Student: The target is a right-handed beta helix domain-containing protein from Actinomycetes.

Target sequence: MIKRHIRYVACLATLAGAGIGCTAATAAGPDTHVVRPGQSIQKAVDAARSGDTILLTGGTYRESVRMTKSGVTLRGVGPSTVITPGPNSNACARAGSGICVEGTDGHPVEDATVEALTLSGFAKNGLWATRTVRLTVRQVSAEQNKQWGIAQERSTHGTFLDNTVRGSDNAGLFLANMTDAEGGAQDTRGTVVARNQLEDNRVGVTLRRLRNLTVSNNDFTKNCAAVFVVGDENKPRGGALTVSDNFVHGNNKSCPKADRLPEVQGAGIVLTGTESALVTRNVVTDQAGTGVSPFSGGIVLFKSMVGALSEKNQVSGNTLMRNTPADLVNADTGKDNTFQDNSCKSSKPSGLC

Starting binder: NKKKLRDLVDEEFDKDGDDDDDTKKLRKAIKEIIDESKTDDEILDRLVKLLDRVIKEGSSVSNPQRVRRVIHLVFKEIHK

The predicted pose of the binder on its target:
């Protein structure tokens, strides 16, 4: 690892010599690459170096973008910077995704940032990330994408902050150990999902086979389910995570069974096959859908379809009102799940409030 | 007991030191909800609606947290 402080001094000596190659290497700090509608984002991404920013002005860009270099920031000017499907044919475009942040085994993409832009109408994902470390996604609007709004696999230290995710056919945010294989839960090493708005998705946030992350201060409404945690049977188990300080309200969209996805409506926070999760200080109201779903309720522990039990979970300090069939539902036979200090009126079985 | 509910609100807000103008307006709005509502259920419903509005305004991370905490404390006191 080369420290930044040393390399600039060496280049200055070469500049005095001839102004050859080292002059380019001694260019002052990181560059900003400005891109306007009609110009290629990918060309700027390909030209960028670690520390550089690609600044997209307002308007619509019809392009899928593949980011494989560490330390690059892709920044719009807010919701008016819109990226939609276009005619380009890189691997991200062929996968039907808008932005793809893609590391390889042994060479993750580190310190990438995507911010202040809209990802709209992709055949699969708005943003897809694999094999990343310290990816930041913030102030991104992901809308009307046909699978996941924003997704991450095989990654650690992620930050998903102040995003708005609407109208995803599957999860708004989908965070998993692996999407194409089975295995034990991944320690994400402190991934944070915070201050996001998740609206009108099938599921607001899905956490699949993960450990060591926080989902906090998010607003979930008009989804079929707000938060769905899948720990399942492989070891280490999914869990050791926190769902705290969220507002979970009116998640009553009706989602029929589709492929491997179960019917769901009126589900707040659902733990399946989950170990040692903390669900605390959430306000959970008005999960009151009229359809039939085994996951319905305010906060629900449910045995997974593969028989994995939820164990050692703590549900405490939550406020729950007007959730159907109950504010708290423990439909799991796993051991050492505790319910204490919750403000609620109804539970199945009785006595959990 | 509306007096006790107002005291809980003041205690919660006083934890963060002096209020700025937006926080003063929020504290006042919460106390008005408590004073004006005819039932305990109306208090809680209006506090939840306030939470929704404060989140959508997006001006502060801490104000939604204050409202969530107030909802929890008020619920506990009402159902004591």
């Amino acid at each position: 690892m080369i420290k930044r402080h040393i390399r600039y001094v060496a280049c200055l000596a070469t500049l005095a010599g001839a102004g050859i190659g080292c002059t380019a290497a001694t260019a002052a700090g990181p560059d900003t690459h400005v891109v306007r509608p009609g110009q290629s984002i990918q060309k700027a991404v390909d030209a960028a170096r670690s520390g550089d920013t690609i600044l997209l002005t307002g308007g619509t860009y019809r392009e899928s973008v593949r980011m494989t270099k560490s330390g690059v920031t892709l920044r719009g000017v807010g919701p008016s910077t819109v990226i939609t499907p276009g005619p380009n044919s890189n691997a991200c475009a062929r996968a039907g995704s808008g932005i793809c942040v893609e590391g390889t085994d042994g060479h993750p993409v580190e310190d990438a940032t995507v911010e202040a832009l809209t990802l709209s109408g992709f055949a699969k994902n708005g943003l897809w990330a694999t094999r990343t470390v310290r990816l930041t996604v913030r102030q991104v609007s992901a809308e009307q994408n046909k699978q996941w709004g924003i997704a991450q696999e095989r990654s650690t230290h992620g930050t998903f902050l102040d995003n708005t995710v609407r109208g995803s056919d599957n999860a708004g945010l989908f965070l998993a150990n692996m999407t194409d294989a089975e295995g034990g839960a991944q320690d994400t090493r402190g991934t944070v999902v915070a201050r996001n708005q998740l609206e009108d998705n099938r599921v607001g946030v899905t956490l699949r086979r993960l450990r060591n992350l926080t989902v906090s201060n998010n607003d979930f409404t008009k989804n079929c389910a707000a938060v769905f945690v899948v720990g399942d049977e492989n070891k280490p188990r999914g869990g050791a995570l926190t769902v705290s300080d969220n507002f979970v309200h009116g998640n009553n969209k009706s989602c029929p069974k589709a492929d491997r996805l179960p019917e769901v409506q009126g589900a707040g926070i659902v733990l399946t096959g989950t170990e040692s999760a903390l669900v605390t200080r959430n306000v959970v109201t008005d999960q009151a859908g009229t359809g039939v779903s085994p996951f319905s309720g305010g906060i629900v522990l449910f045995k997974s379809m593969v028989g994995a039990l939820s164990e050692k979970n703590q549900v405490s300090g939550n406020t729950l009102m007007r959730n159907t069939p109950a504010d708290l539902v423990n439909a799991d036979t796993g051991k050492d799940n505790t319910f204490q200090d919750n403000s609620c009126k109804s539970s199945k079985p009785s006595g959990l409030c | 007991n509306k007096k006790k509910l107002r005291d809980l609100v003041d205690e919660e807000f006083d934890k963060d030191g002096d209020d700025d103008d937006d926080t003063k307006k929020l504290r006042k709005a919460i106390k008005e909800i408590i004073d004006e509502s005819k039932t305990d259920d109306e208090i809680l419903d209006r506090l939840v609606k306030l939470l929704d509005r404060v989140i959508k305004e997006g001006s502060s991370v801490s104000n939604p947290q204050r409202v969530r905490r107030v909802i929890h404390l008020v619920f506990k006191e009402i159902h004591k």

Tutor: Every structure and binding effect we discuss is computed, not measured.

Student: The first mutant is L44R/L51F/K76F. Binder Leu44 touches target Met321, Leu51 rests against target Phe247 and Val283, and Lys76 forms a salt bridge with target Asp341. What happens?

Tutor: Predicted affinity falls sharply, and no reliable complex emerges. Added charge at a nonpolar contact, crowding or the missing salt bridge could each contribute. The starting binder remains our template.

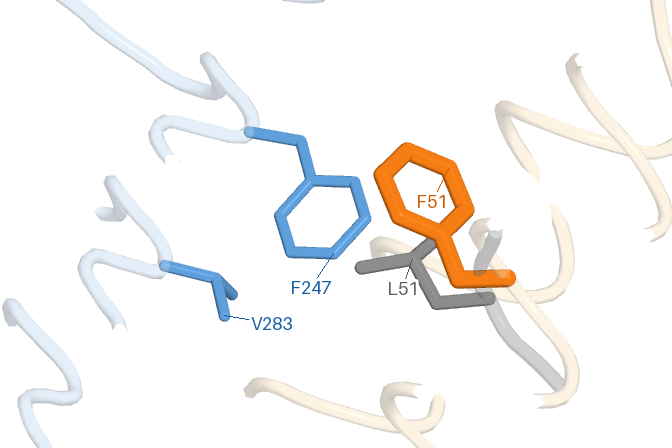
L51F beside target Phe247 and Val283, with the old side chain gray, the new one orange and target residues blue. Throughout, dashed lines are the polar contacts of just the one model drawn; the description keeps to bonds found in a majority of the models.

Student: What about E12V? Binder Glu12, in helix 1, has no lasting contact with the target.

Tutor: Predicted affinity rises, and this mutant becomes the template. Val12 makes no steady contact either. Elsewhere, binder His72 gains contacts with target Asn342 and Ser343, while binder Asp41 loses its salt bridge to target Lys345, but nothing directly explains the gain.

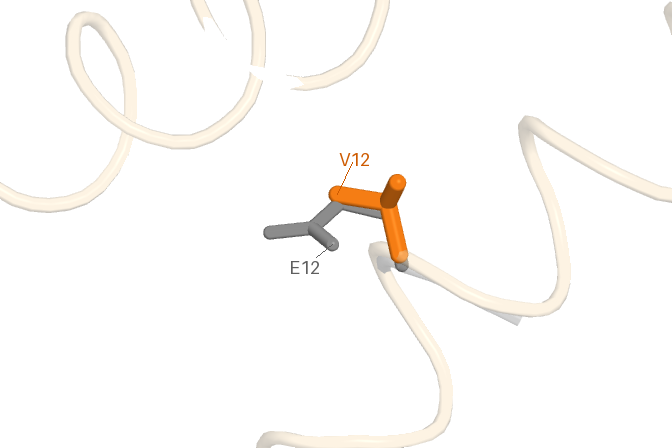
E12V, with no target residue near enough to show.

Student: Next is R68P, in helix 4. Binder Arg68 hydrogen-bonds to target Asn217 and the Asp245 backbone, and lies against Asp245 and Val283.

Tutor: Predicted affinity falls. Proline keeps only the Val283 contact, and binder Ile71 loses its packing against target Thr319. Lacking a backbone amide hydrogen, proline may disturb the helix.

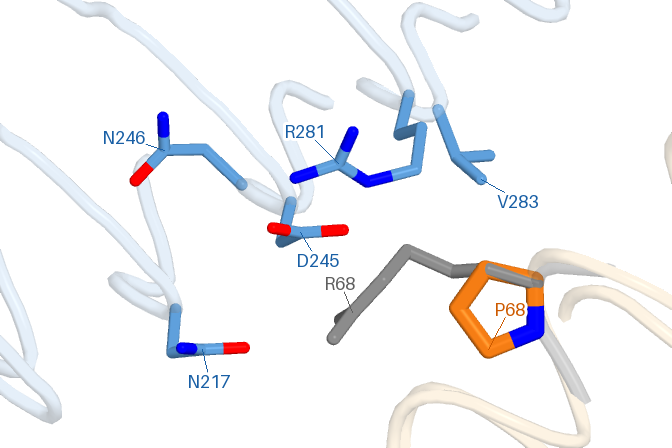
R68P with target Asn217, Asp245 and Val283.

Student: And V48A, in helix 3, where binder Val48 sits against target Phe247?

Tutor: There is a large fall in predicted affinity. Alanine still reaches Phe247, but binder His72 loses its contacts with target Asn342 and Ser343. A lone methyl group probably covers the aromatic ring less well and lets the binder shift.

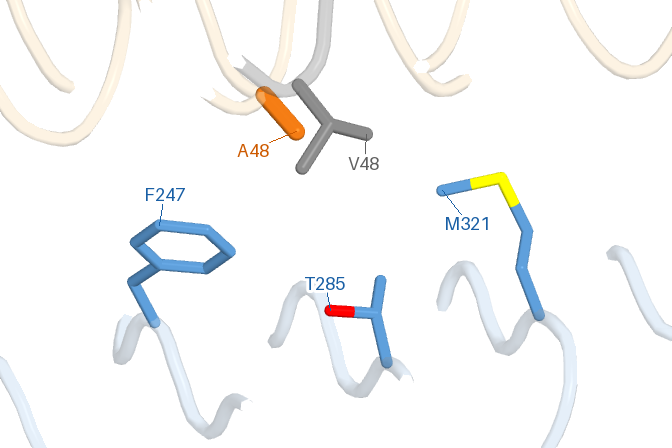
V48A with target Phe247, Thr285 and Met321.

Student: Binder Ile71 leans on target Thr319. How does I71E fare?

Tutor: Predicted affinity falls steeply, and the binder has no dependable placement. Glutamate would bring a charge near target Val283 and Met321, nonpolar neighbors unlikely to compensate for the water it sheds.

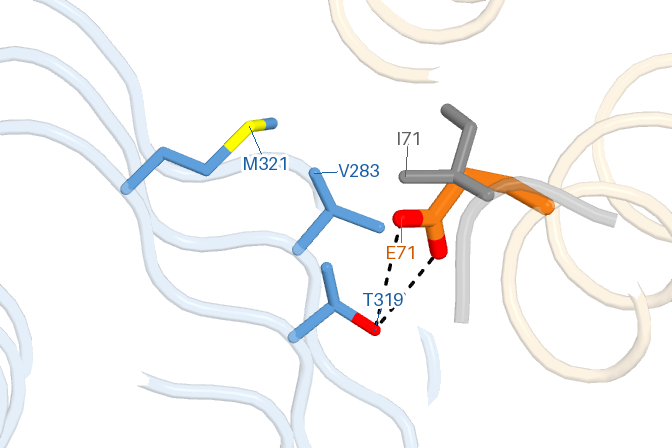
I71E with target Val283, Thr319 and Met321.

Student: R68F returns to binder Arg68, with its hydrogen bonds to target Asn217 and Asp245. What does a ring do there?

Tutor: It lowers predicted affinity greatly. Phenylalanine touches target Asp245, Asn246, Phe247, Asn282 and Val283, but the hydrogen bonds disappear and binder Leu51 loses target Val283. The rigid ring may displace existing packing, so touching more residues need not help.

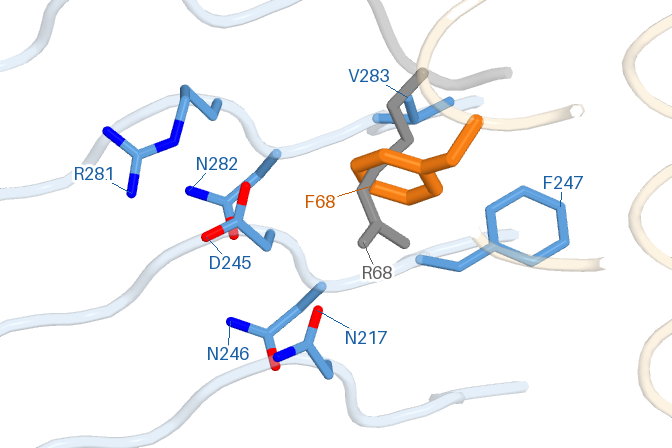
R68F with target residues including Asp245, Phe247 and Val283.

Student: Consider L51V/I71S/H79W. Binder Leu51 meets target Phe247 and Val283, Ile71 meets target Thr319, and His79 lies along target Lys345 and hydrogen-bonds to it.

Tutor: Predicted affinity falls far below the template's, with no trustworthy complex to inspect. Valine and serine both remove nonpolar surface, a plausible cause, though the bulky tryptophan could also matter.

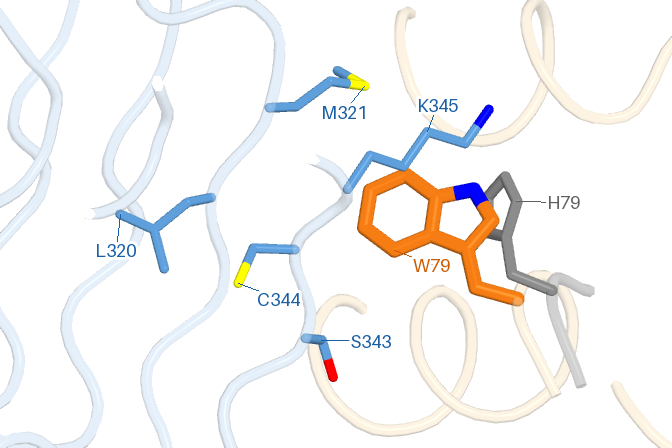
H79W with target Met321, Cys344 and Lys345.

Student: What about R68S? Again, binder Arg68 starts out contacting target Asn217, Asp245 and Val283.

Tutor: Predicted affinity rises, so Ser68 joins Val12 in the template. Serine only grazes Val283, and binder Ile71 loosens from target Thr319, so contacts alone do not explain it. Perhaps this spot suits a small residue that avoids both the bulk of arginine or phenylalanine and the backbone strain of proline.

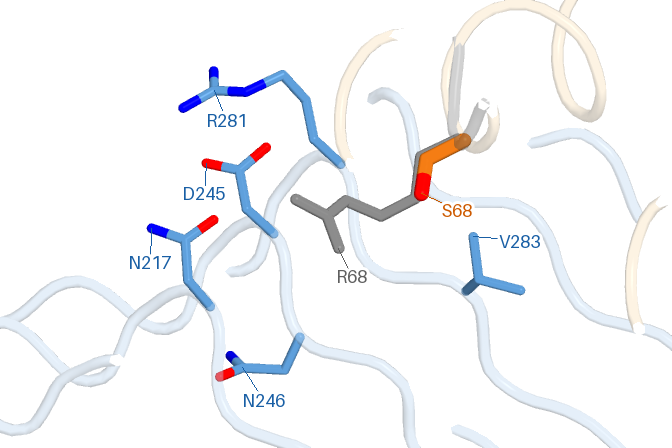
R68S with target Asn217, Asp245 and Val283.

Student: Now V48L/S68T/K76R. In this template, binder Val48 touches target Phe247 and Thr285, and Ser68 skims target Val283. Binder Lys76 pairs with target Asp341 and hydrogen-bonds to the Asn342 backbone.

Tutor: Together they bring a steep fall in predicted affinity. Leu48 adds target Met321 and Thr68 settles against Val283, but Arg76 trades lysine's interactions for contact with target Ser343. The lost salt bridge or the extra bulk could be responsible.

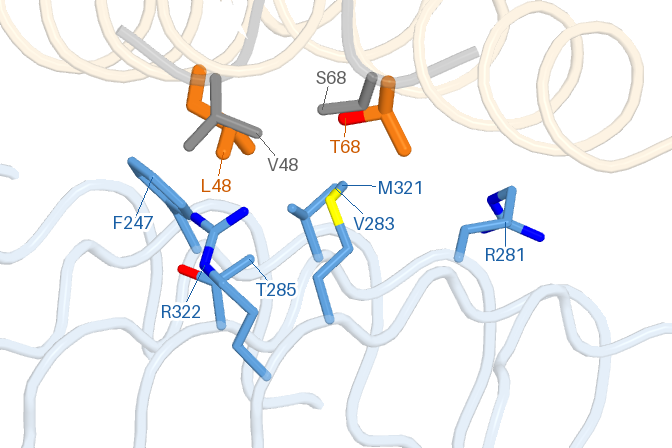
V48L and S68T with target Phe247, Val283, Thr285 and Met321.

Student: How about L44M/V61L/Q65L? Binder Leu44 contacts target Met321, and Val61 contacts target Arg195 and Asn217. Binder Gln65 hydrogen-bonds to target Asn217 and rests on Asp245.

Tutor: Predicted affinity falls heavily. Met44 keeps Met321, Leu61 keeps Arg195 and Leu65 keeps Asp245, but both leucines lose Asn217. Leucine's side chain cannot hydrogen-bond and may suit this polar patch poorly, although no substitution is isolated here.

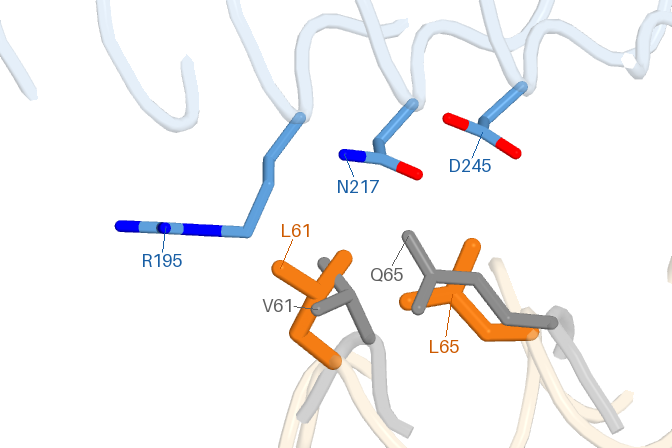
V61L and Q65L with target Arg195, Asn217 and Asp245.

Student: D22N changes binder Asp22, in helix 2, which has no regular partner on the target.

Tutor: Predicted affinity is essentially unchanged, and the template stays. Asn22 finds no partner either, so this charge seems unimportant to the interface.

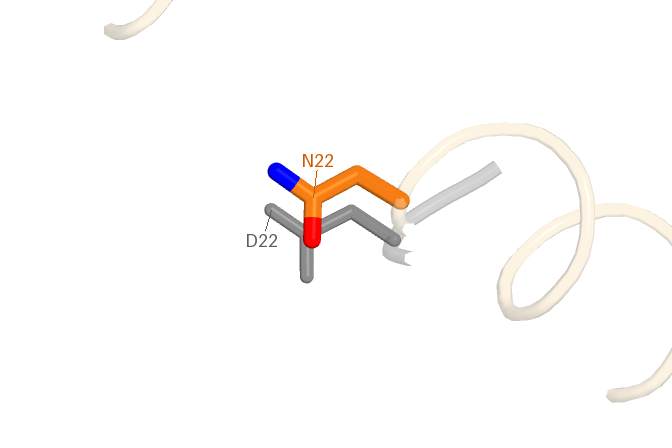
D22N, with no target residue within drawing range.

Student: Then I71L/F75I/K76R. Binder Ile71 lightly brushes target Thr319 and Met321. Binder Phe75 spreads over both, plus target Ser343, Cys344 and Lys345, while Lys76 engages target Asp341 and Asn342.

Tutor: The fall in predicted affinity is large. Ile75 retains only Met321 and Ser343, Arg76 forms no salt bridge, and Leu71 makes only glancing contacts. Losing the broad aromatic face may hurt, but K76R also appears in another poor mutant, so the cause is uncertain.

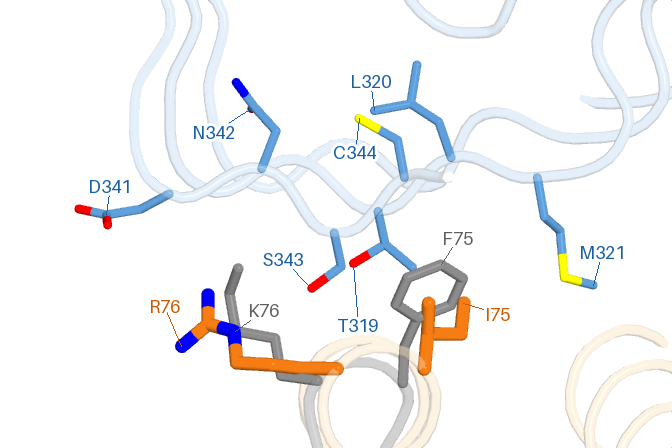
F75I and K76R with target Thr319, Met321, Asp341 and Ser343.

Student: What does S62D do? Binder Ser62 is in helix 4 but has no persistent target contact.

Tutor: Predicted affinity holds about level, so the template keeps serine. Aspartate also stays unengaged, which probably explains why its charge is tolerated.

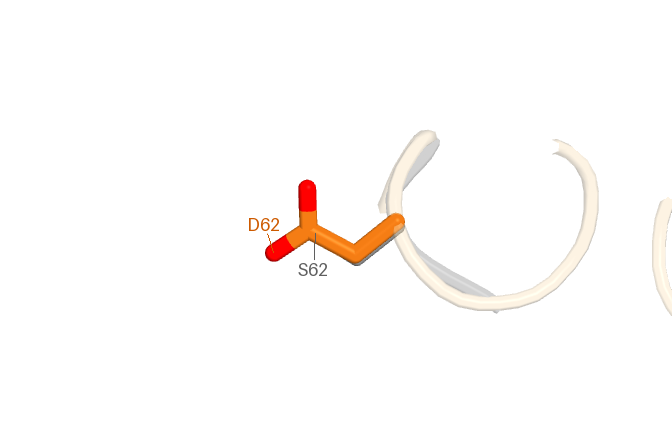
S62D, with no target residue close enough to appear.

Student: And I71Y, given that binder Ile71 only brushes target Thr319 and Met321?

Tutor: Predicted affinity falls drastically, leaving no convincing bound arrangement. Taken with glutamate's result, this suggests a space that accepts neither charge nor a large polar ring. Ile71 might also support the binder's own fold.

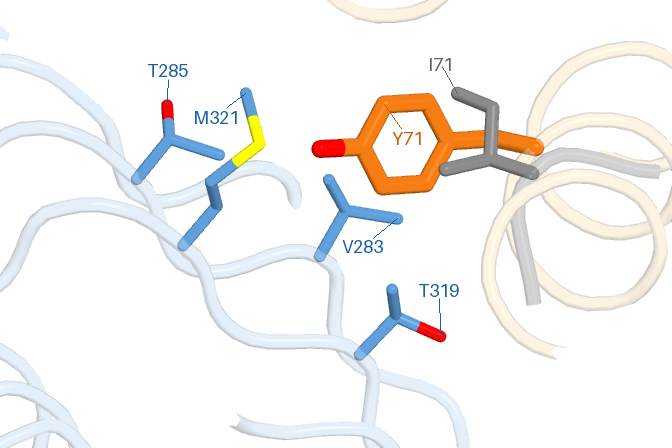
I71Y with target Val283, Thr285, Thr319 and Met321.

Student: Next, D52G/Q65N/H79Y. Binder Asp52 touches target Phe247 and lies near target Asp219. Binder Gln65 contacts target Asn217 and Asp245, and His79 contacts target Lys345.

Tutor: Predicted affinity rises, and all three enter the template. Gly52 hardly reaches Phe247, while Asn65 and Tyr79 preserve their predecessors' packing and their hydrogen bonds to Asn217 and Lys345, respectively. Relief of repulsion between the two aspartates is a plausible reason, but the credit belongs to the combination.

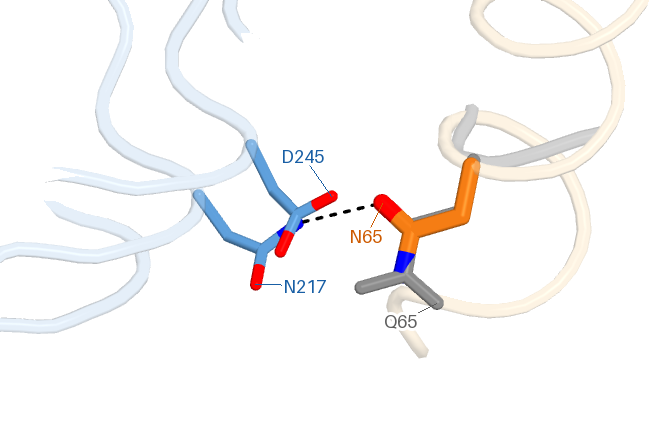
Q65N with target Asn217 and Asp245.

Student: N1M/D40N/K49D alters binder Asn1, at the chain's start, and Asp40 and Lys49 in helix 3. None consistently touches the target.

Tutor: Predicted affinity scarcely moves, and the template is retained. The replacements also lack steady contacts, so these positions probably contribute little to the interface.

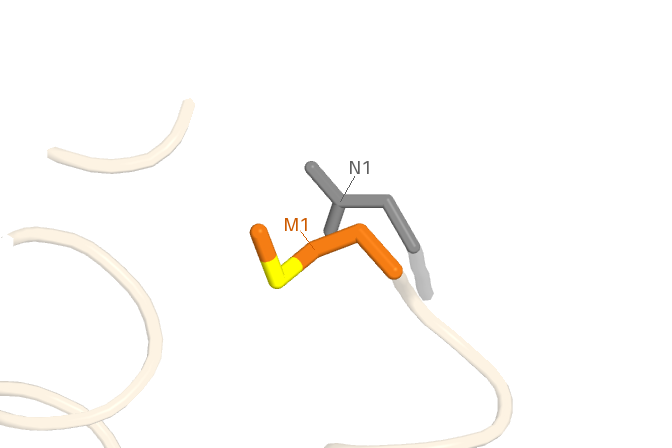
N1M, with no target residue nearby to draw.

Student: What of L51P/I55G/K76E? Binder Leu51 touches target Phe247 and Val283, Ile55 shares that ring, and Lys76 forms its salt bridge with target Asp341.

Tutor: Predicted affinity falls a long way, and the binder cannot be placed reliably. Proline and glycine could destabilize helix 3 and uncover Phe247, while glutamate could repel Asp341. These effects cannot be separated.

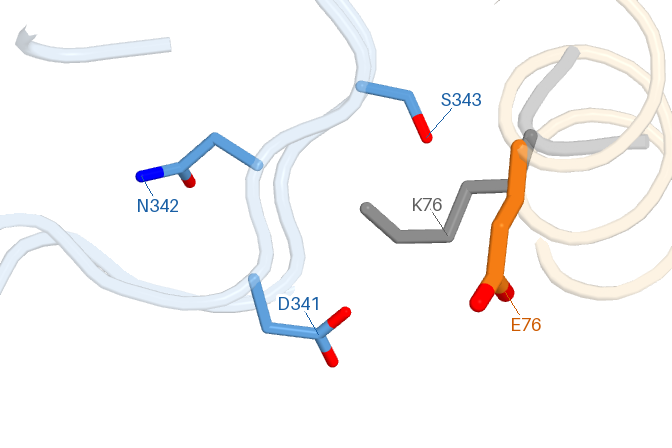
K76E laid onto the template's pose, with target Asp341, Asn342 and Ser343.

Student: Which design comes out best overall?

Tutor: The one carrying E12V/D52G/Q65N/R68S/H79Y. Its predicted affinity is far above the starting binder's, and its interface is modelled with confidence.

Final binder: NKKKLRDLVDEVFDKDGDDDDDTKKLRKAIKEIIDESKTDDEILDRLVKLLGRVIKEGSSVSNPNRVSRVIHLVFKEIYK

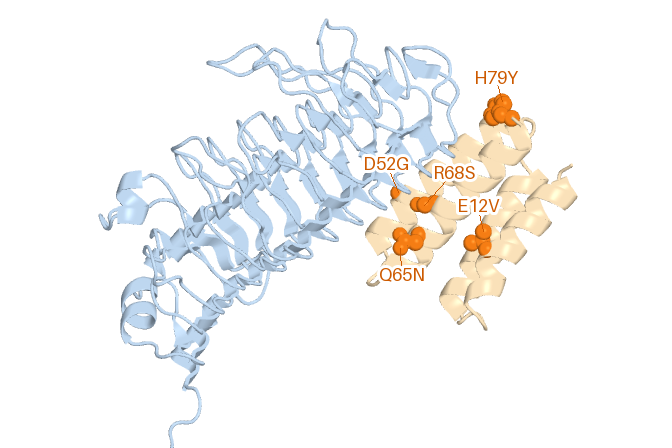
The final complex, with the target pale blue, the binder pale orange and side chains that differ from the start as orange spheres.

Student: So what does this target want from a binder?

Tutor: The predictions favor an interface carried by helices 3 and 4. On helix 3, the aliphatic Leu44, Val48, Leu51 and Ile55 cover target Met321, Thr285, Phe247 and Val283. On helix 4, aromatic Phe75 spans target Thr319, Met321 and Ser343 through Lys345, and Val61 meets target Arg195 and Asn217.

Around these, they favor matched polar partners: salt bridges from binder Asp45 to target Arg322 and binder Lys76 to target Asp341, and hydrogen bonds from Asn65 to target Asn217, His72 to target Thr319 and Ser343, and Tyr79 to target Lys345. They also prefer small Ser68, nonpolar Ile71 and, for unclear reasons, Val12 in the binder.

Single substitutions argue against shrinking Val48, placing proline or phenylalanine at 68, or placing glutamate or tyrosine at 71. With less certainty, combined ones argue against replacing Lys76, shrinking Phe75, disturbing Leu51 and Ile55, or leaving an acidic side chain beside target Asp219.